# Side-chain replacements in a minibinder for an RNA polymerase alpha subunit C-terminal domain-containing protein

Target, a bacterial RNA polymerase alpha subunit C-terminal domain-containing protein: MKPGRNIELRSCEKGHLYKKSSNCPTCPVCEAERQPKHGFLSPLAAPARRALENAGILTLQSLSEHTEEEILSLHGMGKSSIPKLKKALDQEGLSFKEH

Starting binder, 84 residues: SKERDRIARRLLREALVAYKEMRDRWLAENKGRFSEAFREEVKDHFDDLIHYVSQGITGPDPERELIYAEGDMREIELMIARNQ

Here is the predicted structure of the unmutated complex.
Amino acid sequence: MKPGRNIELRSCEKGHLYKKSSNCPTCPVCEAERQPKHGFLSPLAAPARRALENAGILTLQSLSEHTEEEILSLHGMGKSSIPKLKKALDQEGLSFKEH
Amino acid sequence: SKERDRIARRLLREALVAYKEMRDRWLAENKGRFSEAFREEVKDHFDDLIHYVSQGITGPDPERELIYAEGDMREIELMIARNQ
Repeated sequence: MKPGRNIELRSCEKGHLYKKSSNCPTCPVCEAERQPKHGFLSPLAAPARRALENAGILTLQSLSEHTEEEILSLHGMGKSSIPKLKKALDQEGLSFKEH
Repeated sequence: SKERDRIARRLLREALVAYKEMRDRWLAENKGRFSEAFREEVKDHFDDLIHYVSQGITGPDPERELIYAEGDMREIELMIARNQ
């Protein structure tokens, strides 16, 4: 009889099945699905994506209403995200607000 | 509490060191296994996580920042796994 094995299949509240080796409440399938599959947020690292979401910046139009400096000042927004955001804006004929 | 915040800030400082080491080790060990564009993408995600953790050490809610950092690291691991 094996003592103390905590690795087992689990289901999350959405019904995803996954293997979990700790008491972490996070379902890895839900985390992967939370990342947008389409749109300008998907190429961003999670902290940068979360920074924009927390600020309510969910569209390129809304993003274009901010200066580059304002976006960099958001908690969790790293420098590497700025070229990605500029590219996404440019592809739609937009740019960061000038200051 | 002050005690839980103190512990969380210490754990964030330890995580900062660990994530830097993981980034450097992964980049060194995986030359030739992935495209240079993908390797740069992984580096960028690590760098953003490292920046986030460094902000969290002095922020107002270090316990929450620690939880987010752990999830963010898992996202990097999943991104790498999907590209193997």

The target's site includes helical residues (Ala46, Pro47, Arg49, Arg50, Ser80, Ser81, Lys84) and loop residues (Lys37, Ser42 to Ala45, Leu74 to Gly78). The binder faces it with its second and third helices. All structures and outcomes here are model predictions, and experiments might show something different.

Each mutant carries one replacement in the binder and is compared with the parent sequence, the best design up to that point.

## 1. Aspartate 44 to lysine

Is tighter or looser binding predicted after changing aspartate 44 to lysine?

Result: Far looser. In the parent sequence, Asp44 of helix 2 rests against the target's Ser80, whereas the mutant has no reliable binding pose. A long, positive side chain may be unwelcome so near the target's Lys84. Asp44 stays.

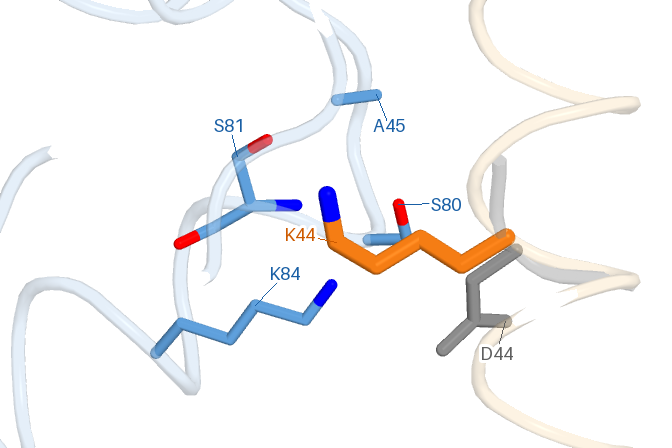
Aspartate 44 to lysine, overlaid on the parent's pose near target Ser80 and Lys84, with the old side chain gray, the new one orange and target residues blue. Only one of the repeated predictions is pictured each time, with dashes for its possible hydrogen bonds; the discussion ignores those that don't recur across predictions.

## 2. Glutamate 75 to valine

Is the glutamate 75 to valine mutant predicted to bind less well than the parent sequence?

Result: Yes, much less well. Glu75, on helix 3, forms a salt bridge with the target's Arg49. Valine has neither the charge nor the reach for this, which probably explains why the mutant cannot be placed with confidence. Glu75 is retained.

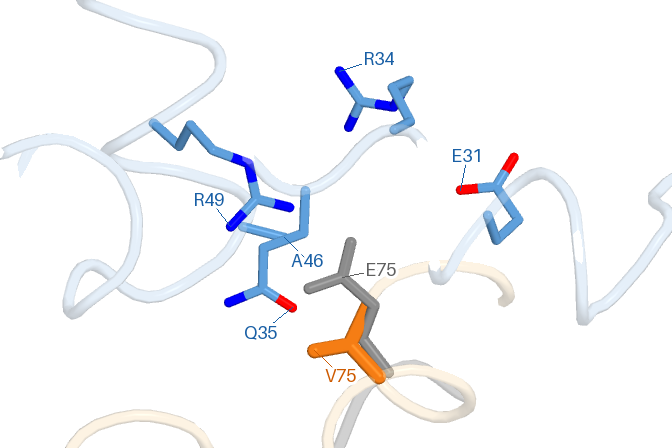
Glutamate 75 to valine, overlaid on the parent's pose near target Ala46 and Arg49.

## 3. Tyrosine 52 to lysine

Will changing tyrosine 52 to lysine let the binder engage the target more strongly in the model?

Result: No, far less strongly. The Tyr52 ring, on helix 2, lies against the target's Pro47, His75 and Gly76. No dependable pose emerges with lysine, a flexible, charged chain that is likely a poor substitute for a broad, flat surface. The replacement is dropped.

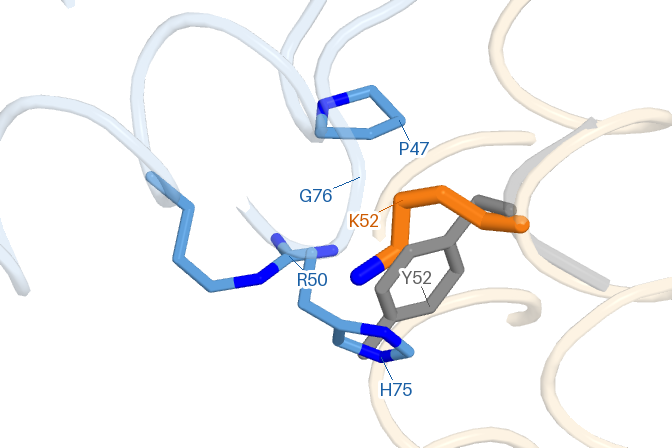
Tyrosine 52 to lysine, overlaid on the parent's pose near target Pro47, His75 and Gly76.

## 4. Aspartate 72 to glutamine

Is the aspartate 72 to glutamine mutant predicted to be worse at binding?

Result: Yes, much worse. Asp72, on helix 3, fits against the target's Ala46 and Pro47 and forms a salt bridge with Arg50. The mutant's placement is uncertain. Glutamine is both neutral and longer, and either difference could be responsible. Asp72 stays.

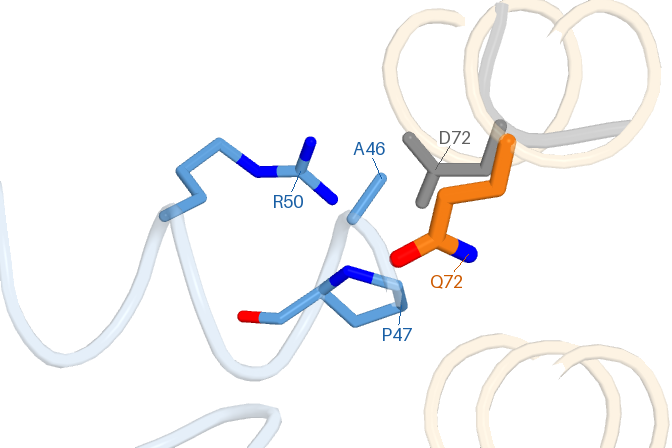
Aspartate 72 to glutamine, overlaid on the parent's pose near target Ala46, Pro47 and Arg50.

## 5. Histidine 45 to tyrosine

What is the predicted binding consequence of changing histidine 45 to tyrosine?

Result: Enhanced binding. His45, on helix 2, touches the target's Ala45. Tyrosine keeps that contact and adds a hydrogen bond to the backbone of the target's Pro43, so its longer reach plausibly helps. The binder shifts, and its Glu65 stops packing against the target's His75. This mutant becomes the parent sequence.

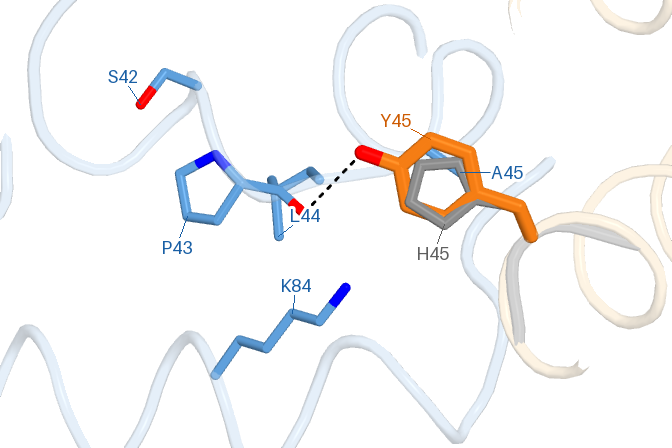
Histidine 45 to tyrosine near target Pro43 and Ala45, with the old binder overlaid on the new pose.

## 6. Leucine 78 to valine

Does the model give tighter or looser binding after changing leucine 78 to valine?

Result: Neither, really. The pose moves, but neither residue makes a lasting target contact from this spot on helix 3, so the smaller side chain apparently has little to lose. Leu78 remains.

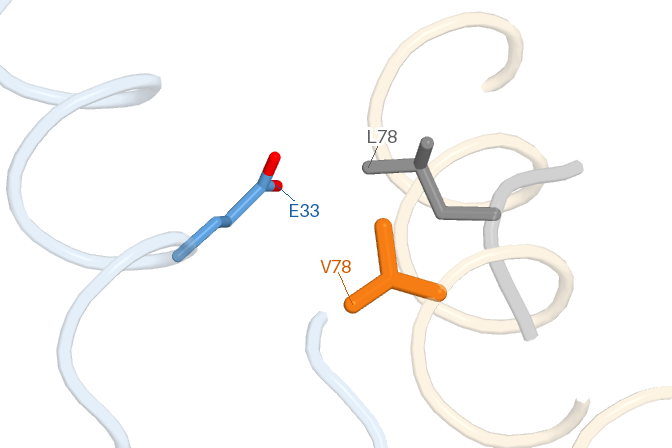
Leucine 78 to valine, shown with target Glu33.

## 7. Glutamate 75 to aspartate

Is the glutamate 75 to aspartate mutant expected to bind less well than the parent sequence?

Result: Yes, less well. Aspartate keeps the negative charge but is one carbon shorter. The pose shifts, and the salt bridge to the target's Arg49 gives way to glancing contact with Ala46 and Arg49. Together with the valine mutant, this suggests that the position needs both charge and reach. Glu75 is kept.

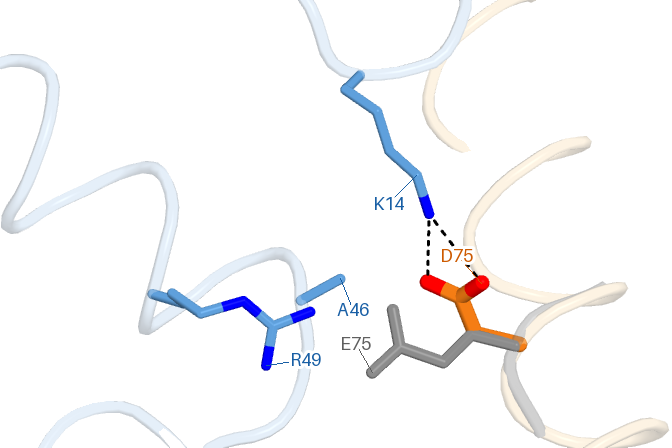
Glutamate 75 to aspartate near target Ala46 and Arg49, with the old binder overlaid on the new pose.

## 8. Aspartate 72 to glutamate

Is changing aspartate 72 to glutamate predicted to let the binder engage more strongly?

Result: No, far less strongly. Asp72 pairs with the target's Arg50, yet glutamate, with the same charge, yields no trustworthy pose. Glutamate and glutamine both add a carbon, so the likeliest reading is that the space beside the target's Pro47 suits a short side chain. Asp72 stays.

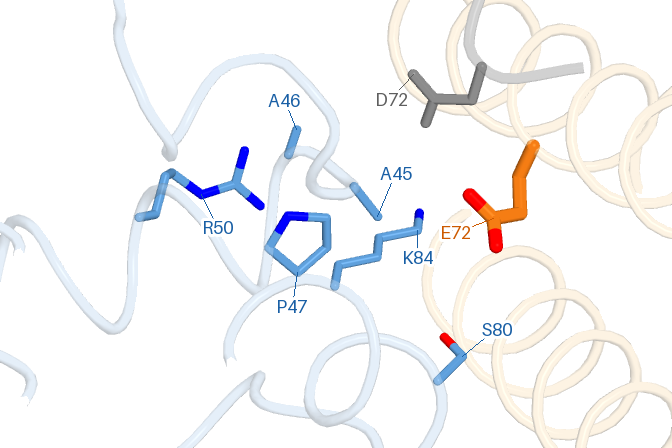
Aspartate 72 to glutamate, shown with target Ala46, Pro47 and Arg50.

## 9. Tyrosine 52 to phenylalanine

Is the tyrosine 52 to phenylalanine mutant worse at binding in the model?

Result: No, it is better. In a shifted pose, the ring still meets the target's Pro47 and His75, and now touches Arg50 in place of Gly76. The binder's Glu65 also regains its packing against the target's His75. Given the lysine outcome, the ring seems to be what matters, and it may settle more easily without a hydroxyl to accommodate. Phe52 joins Tyr45 in the parent sequence.

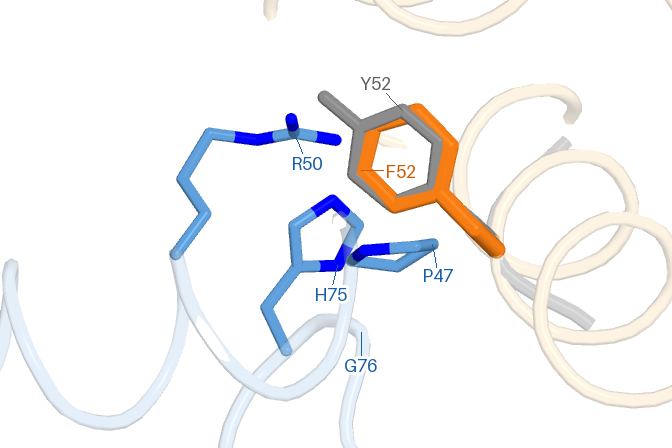
Tyrosine 52 to phenylalanine, shown with target Pro47, Arg50, His75 and Gly76.

## 10. Glycine 59 to methionine

How is binding predicted to respond to changing glycine 59 to methionine?

Result: It is enhanced. Gly59, in the loop between helices 2 and 3, has no side chain and no persistent target contact. Methionine reaches the target's His75 and packs against it. As the pose adjusts, the binder's Phe52 picks up the target's Gly76, and its Glu75 hydrogen-bonds to the backbone of the target's Ala46. The gain may come from all these contacts together. Met59 is carried forward.

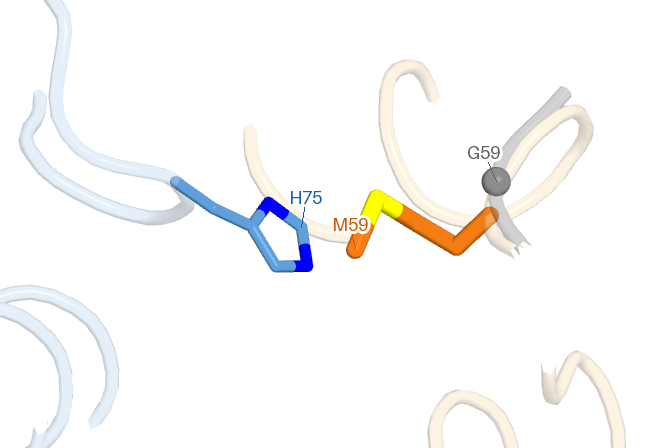
Glycine 59 to methionine near target His75, with the old binder overlaid on the new pose.

## 11. Arginine 74 to valine

Is binding predicted to be tighter or looser after changing arginine 74 to valine?

Result: About the same. Arg74, on helix 3, has no regular partner on the target. With a shift in pose, valine touches the target's Ala32, but this small contact outside the main site seems to add little. Arg74 stays.

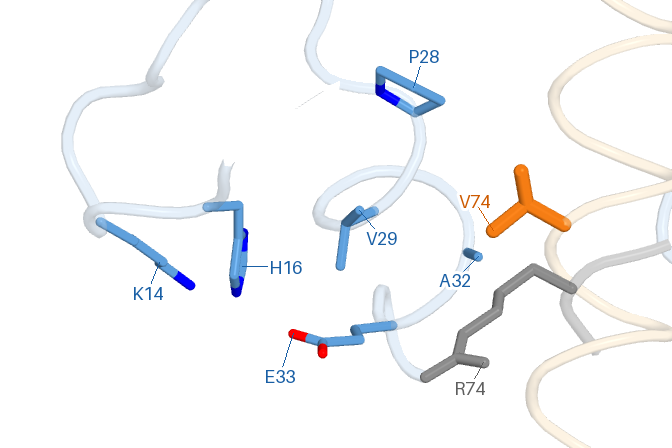
Arginine 74 to valine, shown with target Val29, Ala32 and Glu33.

## 12. Methionine 59 to threonine

Does the methionine 59 to threonine mutant bind less well than the parent sequence in the model?

Result: Yes, less well. Threonine only grazes the target's His75. The pose shifts, and the two contacts that arrived with methionine disappear: binder Phe52 with target Gly76, and binder Glu75 with the target's Ala46 backbone. The binder's Tyr45 and Asp72 gain packing on the target's Leu44 and Ala46, respectively, but apparently too little to compensate. Like glycine, threonine is probably too short. Met59 is retained.

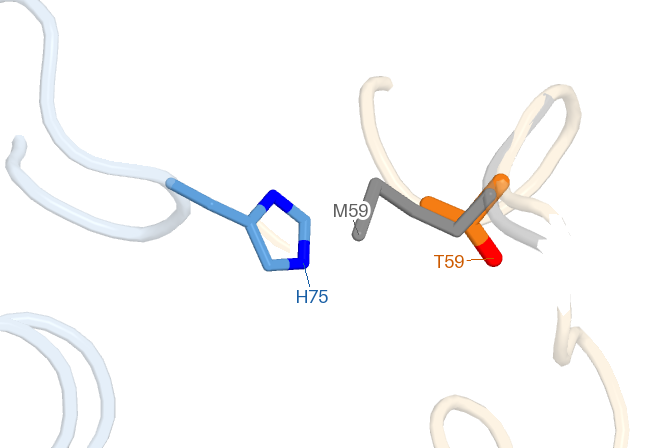
Methionine 59 to threonine, shown with target His75.

## 13. Glutamate 63 to aspartate

Is changing glutamate 63 to aspartate expected to make the binder engage more strongly?

Result: No, about as strongly. The pose changes, but neither acid holds a target contact from this position on helix 3. Shortening an acid seems harmless here, where there is no salt bridge to break. Glu63 stays.

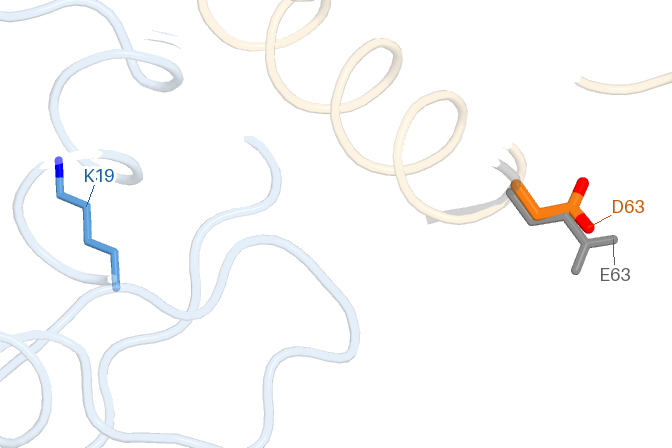
Glutamate 63 to aspartate, shown with target Lys19.

## 14. Arginine 74 to tyrosine

Is the arginine 74 to tyrosine mutant predicted to be worse at binding?

Result: No, it is roughly equivalent. Where arginine has no stable contact, tyrosine leans on the target's Val29 in a shifted pose. As with valine, an extra peripheral contact brings no evident benefit, and the replacement is not adopted.

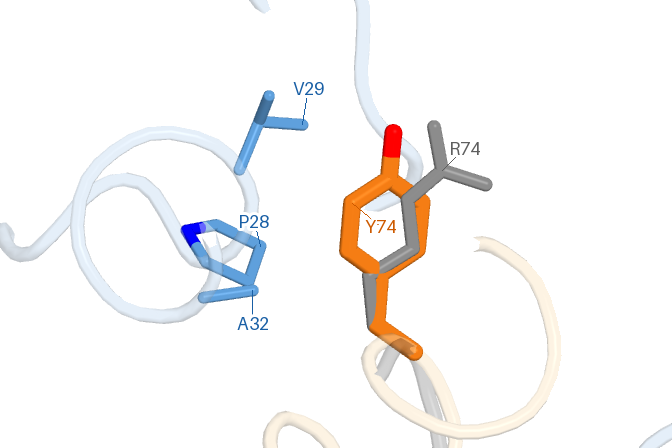
Tyrosine replacing arginine 74 near target Pro28, Val29 and Ala32, with the old binder overlaid on the new pose.

## 15. Arginine 74 to lysine

What is the computed binding consequence of changing arginine 74 to lysine?

Result: Essentially unaltered binding. The pose moves, and lysine, like arginine, finds no lasting partner. With charged, small nonpolar and aromatic residues all performing alike, this position appears tolerant. Arg74 remains.

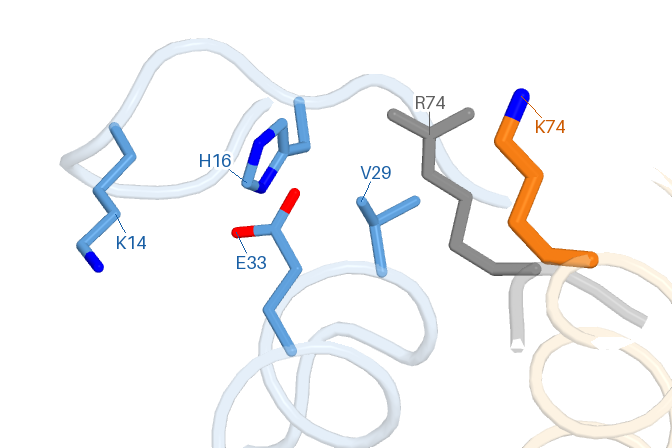
Arginine 74 to lysine, shown with target Lys14, His16, Val29 and Glu33.

## 16. Arginine 6 to glutamine

Should the model show tighter or looser binding after changing arginine 6 to glutamine?

Result: Neither, really. Position 6 is on helix 1, outside the binding face. Despite a change in pose, neither residue consistently touches the target, so the lost charge presumably matters little. Arg6 stays.

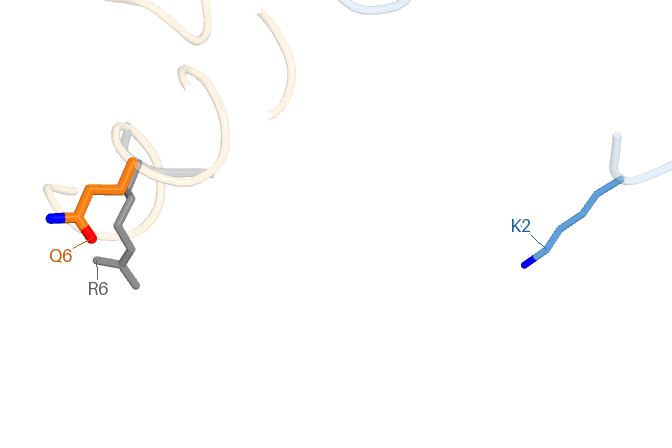
Arginine 6 to glutamine, shown with target Lys2.

## 17. Leucine 66 to glutamate

Is the leucine 66 to glutamate mutant predicted to bind less well than the parent sequence?

Result: No, about as well. Leu66, on helix 3, makes no sustained target contact, and neither does glutamate in the shifted pose. An added negative charge seems to offer nothing without a partner. Leu66 is kept.

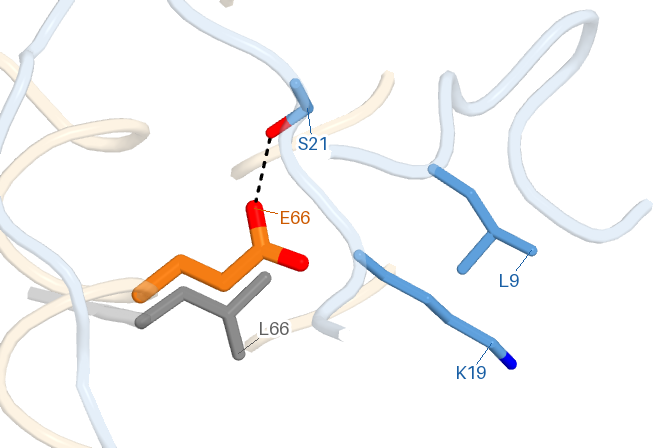
Leucine 66 to glutamate, shown with target Leu9, Lys19 and Ser21.

## 18. Tyrosine 68 to phenylalanine

Will changing tyrosine 68 to phenylalanine strengthen the predicted engagement?

Result: No, it is about as strong. The pose shifts, but both rings pack against the target's Arg50 from helix 3. The hydroxyl appears dispensable, though removing it brings none of the gain seen at position 52. Tyr68 stays.

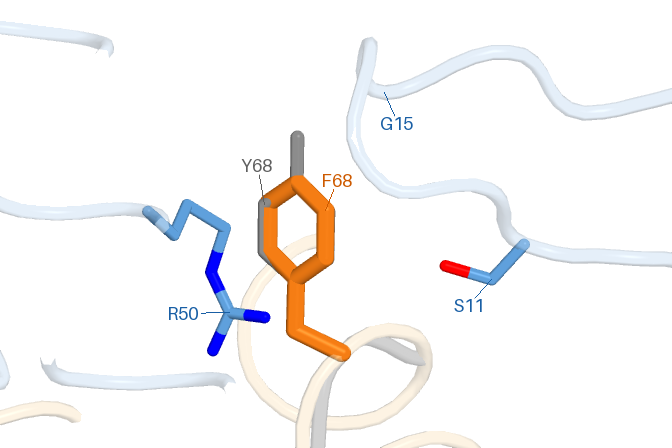
Tyrosine 68 to phenylalanine near target Arg50, with the old binder overlaid on the new pose.

## What this target wants from a binder

The best design overall is mutant 10: SKERDRIARRLLREALVAYKEMRDRWLAENKGRFSEAFREEVKDYFDDLIHFVSQGITMPDPERELIYAEGDMREIELMIARNQ

It combines histidine 45 to tyrosine, tyrosine 52 to phenylalanine and glycine 59 to methionine. Its interface is modelled with confidence, and it is predicted to bind far better than the starting binder.

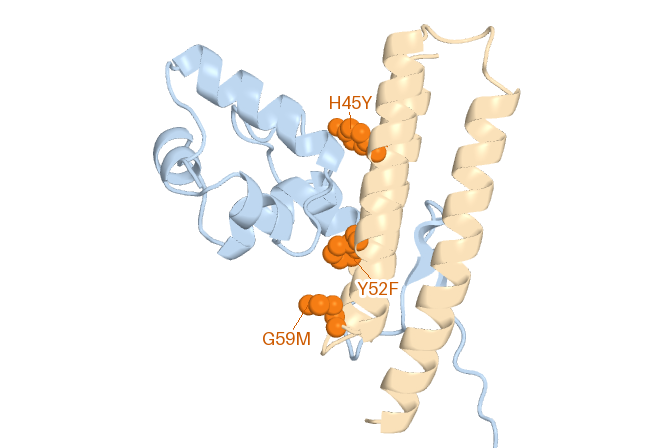
The final complex, with the target pale blue, the binder pale orange and the side chains that differ from the start as orange spheres.

The predictions favor acids of the appropriate length opposite the target's basic residues. Binder position 72 needs the short aspartate, which packs against the target's Pro47 and pairs with Arg50. Position 75 needs the longer glutamate, which in the final complex bridges to the target's Lys37 and Arg49 and hydrogen-bonds to the Ala46 backbone. Asp44 is preferred to lysine beside the target's Ser80.

They also favor large, uncharged side chains for packing: phenylalanine at 52 against the target's Pro47, Arg50, His75 and Gly76, methionine at 59 against His75, and tyrosine at 45 against Ala45. Tyr45's hydrogen bond to the target's Pro43 is absent from the final complex, so it may not be the source of the benefit. Either tyrosine or phenylalanine serves at 68, against the target's Arg50.

The binder's Asp48 hydrogen-bonds to the target's Ser80 and Ser81, while its Gln55 and Glu65 do so to His75. These contacts appear in both the starting and final complexes, but no mutant tests their importance.

The replacements tried at binder positions 6, 63, 66, 74 and 78 make little predicted difference. The ones to avoid, on these predictions, are lysine at 44 or 52, a longer side chain at 72, and a shorter one at 59 or 75, even when an acid's charge is preserved.